# Nanobody variants against the FAS1 domain of an Arabidopsis fasciclin-like protein

The target was the FAS1 domain of fasciclin-like arabinogalactan protein 10 from Arabidopsis thaliana. The binder, a 115-residue nanobody, was modelled against a mostly helical site on it.

Target sequence: GVSNITGLLEKAGCKTFANLLVSSGVIKTFESTVEKGLTVFAPSDEAFKARGVPDLTNLTQAEVVSLLEYHALAEYKPKGSLKTNKDAISTLATNGAGKYDLTTSTSGDEVILHTGVGPSRLADTVVDETPVVIFTVDNVL

Starting nanobody: QLQLVESGGGLVQAGGSMRLSCAASRNHVFEYVGWHRQAPGKQRELVAKIEVGDIDYADSVKGRFTISRDNTKNTVYLQMNSLKVEDTAVYYCAARLFLSERLYWGQGTQVTVSS

Structure prediction before any mutation:
Amino acid sequence: GVSNITGLLEKAGCKTFANLLVSSGVIKTFESTVEKGLTVFAPSDEAFKARGVPDLTNLTQAEVVSLLEYHALAEYKPKGSLKTNKDAISTLATNGAGKYDLTTSTSGDEVILHTGVGPSRLADTVVDETPVVIFTVDNVL
Amino acid sequence: QLQLVESGGGLVQAGGSMRLSCAASRNHVFEYVGWHRQAPGKQRELVAKIEVGDIDYADSVKGRFTISRDNTKNTVYLQMNSLKVEDTAVYYCAARLFLSERLYWGQGTQVTVSS
Repeated sequence: GVSNITGLLEKAGCKTFANLLVSSGVIKTFESTVEKGLTVFAPSDEAFKARGVPDLTNLTQAEVVSLLEYHALAEYKPKGSLKTNKDAISTLATNGAGKYDLTTSTSGDEVILHTGVGPSRLADTVVDETPVVIFTVDNVL
Repeated sequence: QLQLVESGGGLVQAGGSMRLSCAASRNHVFEYVGWHRQAPGKQRELVAKIEVGDIDYADSVKGRFTISRDNTKNTVYLQMNSLKVEDTAVYYCAARLFLSERLYWGQGTQVTVSS
């Protein structure tokens, strides 16, 4: 099974995301979720440099935790499942009043994730080993 | 604006223990948290740090001091055991927010170790 999520993320060009997971403590939530199934949408380091990315230094710990948890599903959902998905997908994020859901669409062979802040394209598969799959995405969700 | 406030310093006999605390004014994600110290007439030196989960200590305190962080309480600790007279210094808390170049410093707390 997958035992080094942060190491895999670093090798895949997602060092900023990996470091945030560690510094916030959310990595432990991801690790504890693996047993039941985990899907991760990891923004690339280039995605963090894009215009429109919020100034993370202005966010509280709780807000960063929510942001990071929005990038994960508590289920194994490989690319094929994402391509055929028609319903809103629940993420790990919560805010006490509701859920942060995302939706998907396709453009040719590409999967596009839709969030409240805009689209993000599913790029590379970092690892796909049941019950864990990790993708890179080109925009922070 | 982020503020850091140290507490827990004071007078202690050699061989004793003391715990320093550093409270941050806001519960941020920190890329770096650390303790530095400055003895009279000497330059400020790193004592212990946590940088993206990696914990490092100065050789002079390794095995005697432990840095830790409680993300839920927005607090960084320095547990100091087996204190020596040469540990006498003003101890400063330092932190840097994630994706920031700015290092914030506390005002310092005096630790005095008497023989």

Numbering is sequential along each chain and follows no antibody scheme. The site spanned two target stretches, T16 to G25 and L56 to V64, where leucines and valines lay among polar side chains. All structures and changes in binding here were predicted, not measured. Each trial made one replacement in the parent, meaning the best design up to that point.

## 1. L99→Y

With L99→Y, the nanobody was predicted to hold the target more weakly. In CDR3, L99 had rested against target L56, whereas the tyrosine variant could not be placed reliably. A larger, stiffer side chain may have been hard to accommodate there.

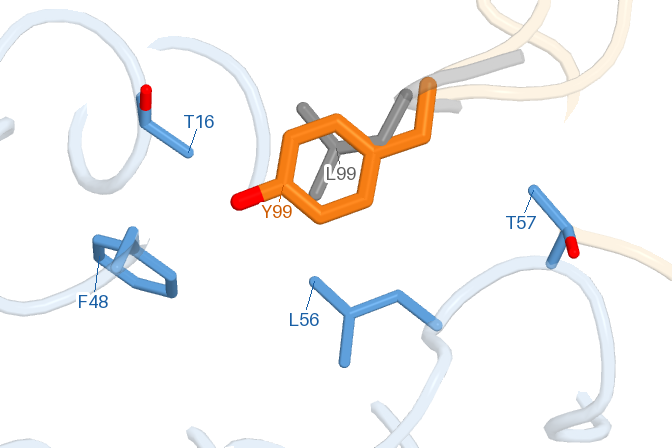
L99→Y near target T16, F48, L56 and T57, with the old side chain gray, the new one orange and target residues blue. Here and below, any dashes link polar atoms that lie close in one sampled model; only those that persist from model to model count as bonds in the text.

## 2. V52→T

The computed consequence of V52→T was a loss in binding. V52, in CDR2, had sat against target N19 and V22, and threonine gave no dependable bound model. Threonine keeps valine's branched shape but trades a methyl for a hydroxyl, which suggested that this contact favored a nonpolar surface.

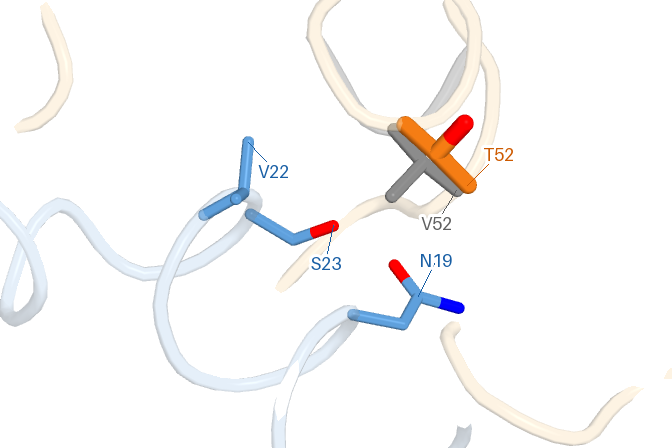
V52→T beside target N19, V22 and S23.

## 3. V52→N

When V52→N was introduced into the parent, predicted binding weakened. No convincing arrangement replaced the valine's fit against target N19 and V22. A polar amide is costly to remove from water and was probably a poor partner for the methyl groups of V22.

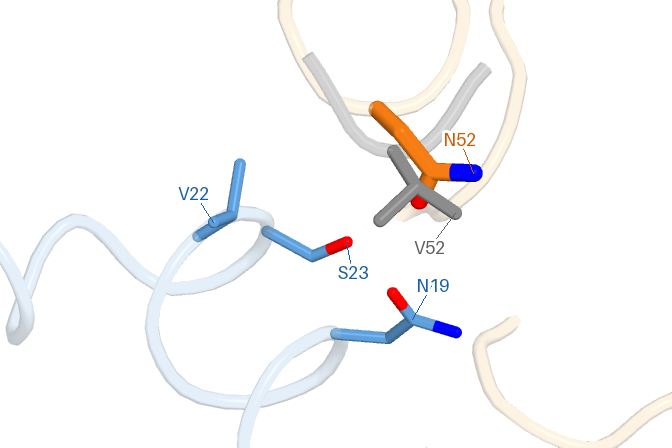
V52→N with target N19, V22 and S23.

## 4. H28→G

Making H28→G in CDR1 raised predicted binding, and this variant became the parent. Histidine had hydrogen-bonded to the backbone of target T57 and L59, while glycine only brushed L59, T60 and Q61.

Its neighbors changed their contacts too. Binder R26 gained a hydrogen bond to the target T57 backbone. Binder N27 settled against target T60 and exchanged its backbone-to-backbone bond with Q61 for another hydrogen bond to that residue's backbone. Glycine's small size and flexibility may have let the whole loop seat better.

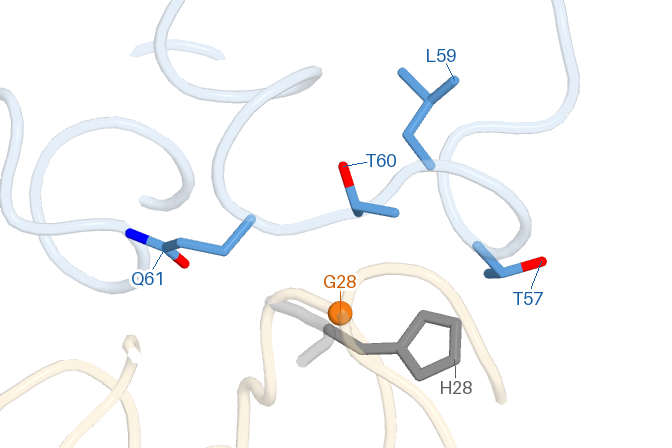
H28→G alongside target T57, L59, T60 and Q61.

## 5. V52→A

Assessed for predicted binding, V52→A fell far short of the parent. Valine's contacts with target N19 and V22 gave way to an uncertain placement. Alanine is nonpolar but two methyl groups smaller, so bulk apparently mattered as well as polarity.

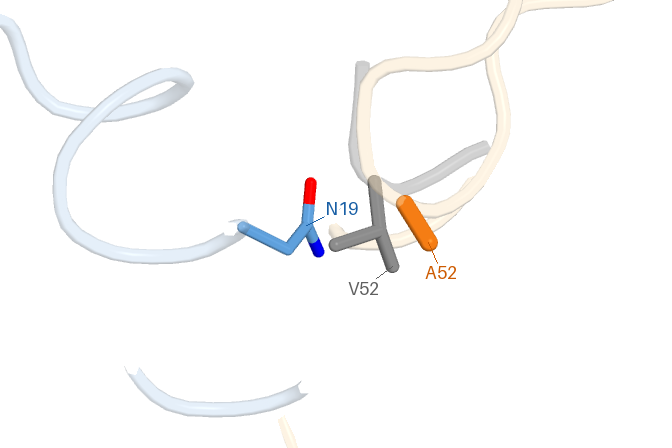
V52→A near target N19, with the old binder superimposed on the new pose.

## 6. V52→S

Were V52→S made, binding would be expected to suffer badly. The model found no trustworthy complex for this variant. Serine is both smaller and more polar than valine, and probably could not reproduce its packing against target N19 and V22.

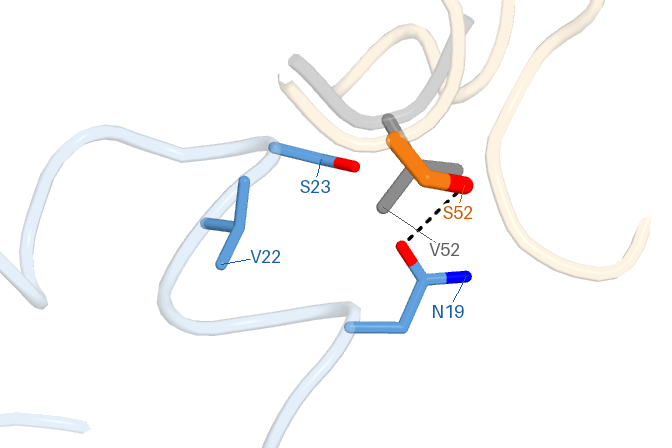
V52→S next to target N19, V22 and S23.

## 7. R26→H

With R26→H in CDR1, the predicted hold on the target was slightly weaker, so arginine stayed. Both residues hydrogen-bonded to the target T57 backbone.

Binder N27, however, lost target T60 and reverted to its earlier backbone-to-backbone bond with Q61. Framework N71 lost its contact with target Q61, while binder F98 gained one with target L56. These partly offsetting shifts may explain why the difference was small.

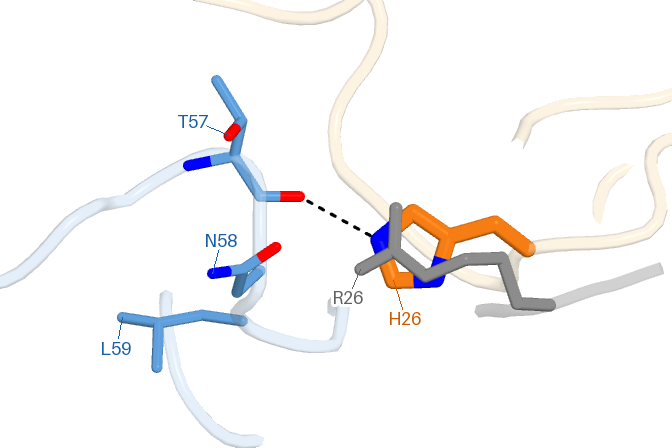
R26→H beside target T57, N58 and L59.

## 8. F98→N

For F98→N, the computed result was a large loss in binding. This CDR3 phenylalanine had lain against target T16, N19 and L20, and the asparagine variant had no reliable docking position. A short amide presumably could not cover the helix surface as the broad, nonpolar ring had.

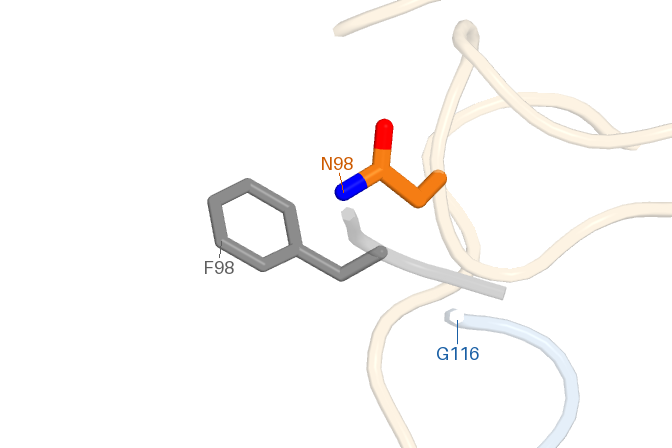
F98→N with target G116, the old binder overlaid on the new pose.

## 9. V52→G

When V52→G was put into the parent, modelled binding weakened sharply. Glycine left no side chain to meet target N19 and V22, and the bound geometry became uncertain. Together with alanine and serine, it pointed to a need for valine's bulk.

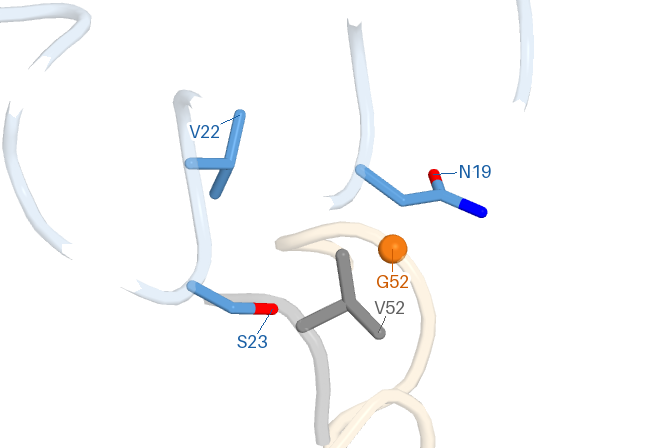
V52→G facing target N19, V22 and S23.

## 10. S100→G

Making S100→G in CDR3 sent predicted binding up substantially, and the replacement joined H28→G in the parent. Serine and glycine alike only grazed target T57, so the direct contact explained little.

Elsewhere, framework N71 gained a hydrogen bond to the target S24 backbone, and binder F98 took over from L99 in packing against target L56. Glycine allows backbone angles that other residues disfavor, and may have helped CDR3 seat the phenylalanine more fully.

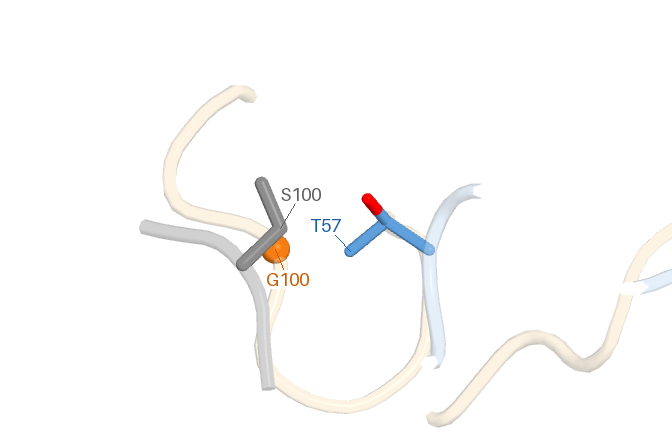
S100→G near target T57.

## 11. L99→G

On assessment, L99→G outperformed the parent in predicted binding and was carried forward. By then the leucine only skimmed target T16, L56 and T57, and glycine kept a faint contact with T57.

No new contact accounted for the gain. Since tyrosine had fared worse than leucine here, albeit in an earlier parent, less bulk or more flexibility plausibly suited this part of the loop.

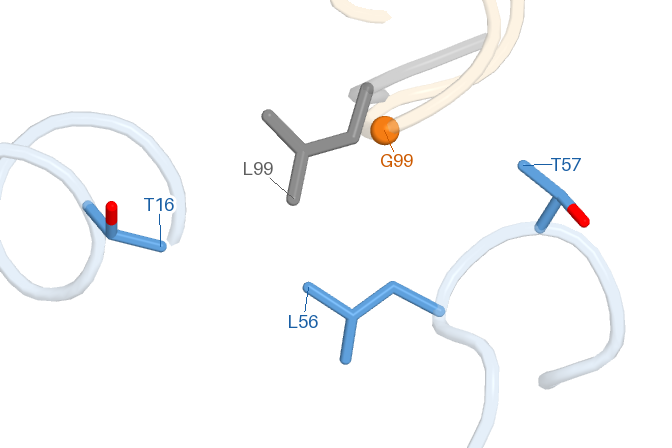
L99→G with target T16, L56 and T57.

## 12. F98→Y

Were F98→Y adopted, binding would be expected to drop steeply. Phenylalanine had contacted target T16, N19, L20, S23 and L56. Tyrosine kept N19, L20 and L56 and hydrogen-bonded to the T16 backbone, but no longer lay against S23.

Framework R69 also lost a hydrogen bond that it had made to the target S23 backbone in the parent. Accommodating the hydroxyl may have shifted the nanobody enough to cost more than the new bond returned.

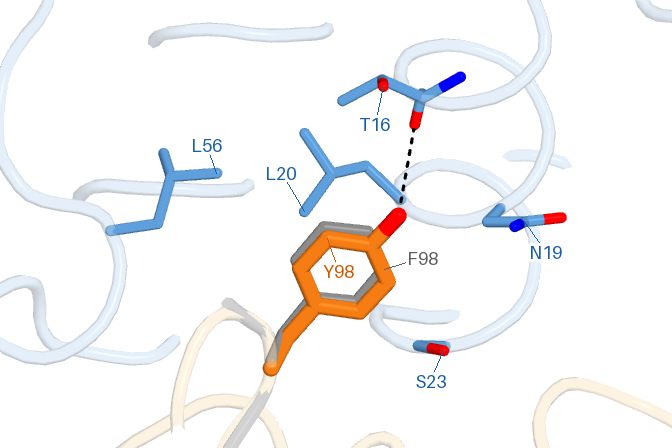
F98→Y among target T16, N19, L20, S23 and L56.

## 13. F98→Q

With F98→Q, the target was predicted to be held far more weakly. The ring had bridged both stretches of the site, whereas glutamine yielded no credible complex. Like asparagine, it probably offered too little nonpolar surface.

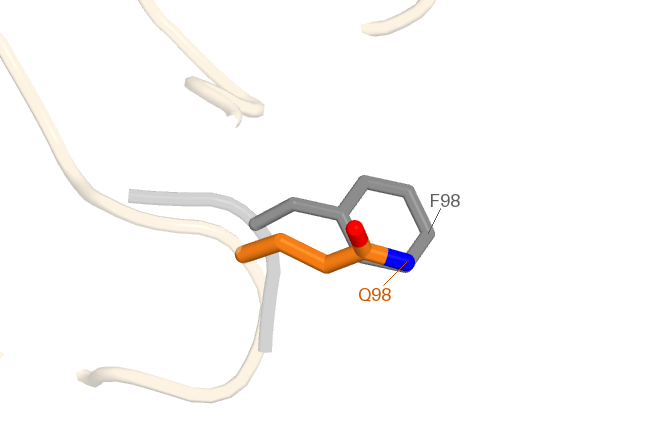
F98→Q with the old binder superimposed on the new pose and no target residue close enough to draw.

## 14. G100→N

The modelled effect of G100→N on binding was a large loss, so glycine stayed. Both residues made only marginal contact with target T57, but other parts of the interface gave way. Binder V52 lost target V22, binder L97 lost target T57, and framework R69 lost its bond to the target S23 backbone. As with serine, a side chain here may have altered the loop's shape and how the nanobody sat.

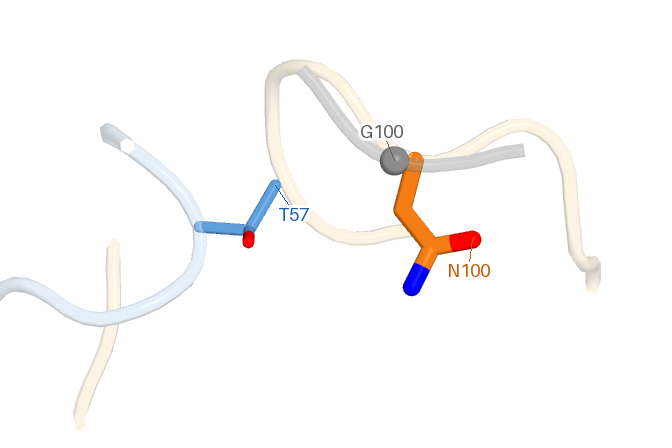
G100→N beside target T57.

## The best design and what the predictions favor

The best design was H28→G/L99→G/S100→G, from trial 11. Its predicted binding ranked far above the start, and its interface was modelled with confidence.

Final nanobody: QLQLVESGGGLVQAGGSMRLSCAASRNGVFEYVGWHRQAPGKQRELVAKIEVGDIDYADSVKGRFTISRDNTKNTVYLQMNSLKVEDTAVYYCAARLFGGERLYWGQGTQVTVSS

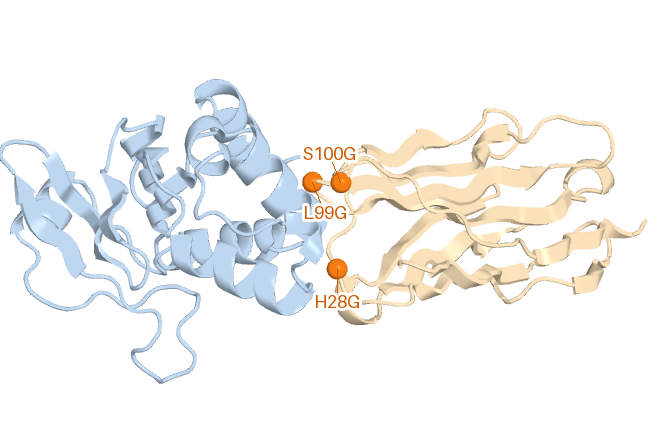
The whole final complex, with the target pale blue, the binder pale orange and the positions changed from the start as orange spheres.

The predictions favored a nonpolar anchor at each of two binder positions: phenylalanine at 98, spanning target T16, N19, L20, S23 and L56, and valine at 52, against target N19 and V22. Binder V29 added packing against target S23, S24, Q61 and V64, as did binder L97 against T57, though neither was varied. Around them, binder R26, N27, R69 and N71 hydrogen-bonded to the target backbone at T57, Q61, S23 and S24, respectively.

Next to the contacting residues, the predictions preferred glycine at binder positions 28, 99 and 100, probably because it let the neighbors settle. They argued against smaller or more polar residues at 52, amides or even an added hydroxyl at 98, bulky side chains at 99, and serine or asparagine at 100.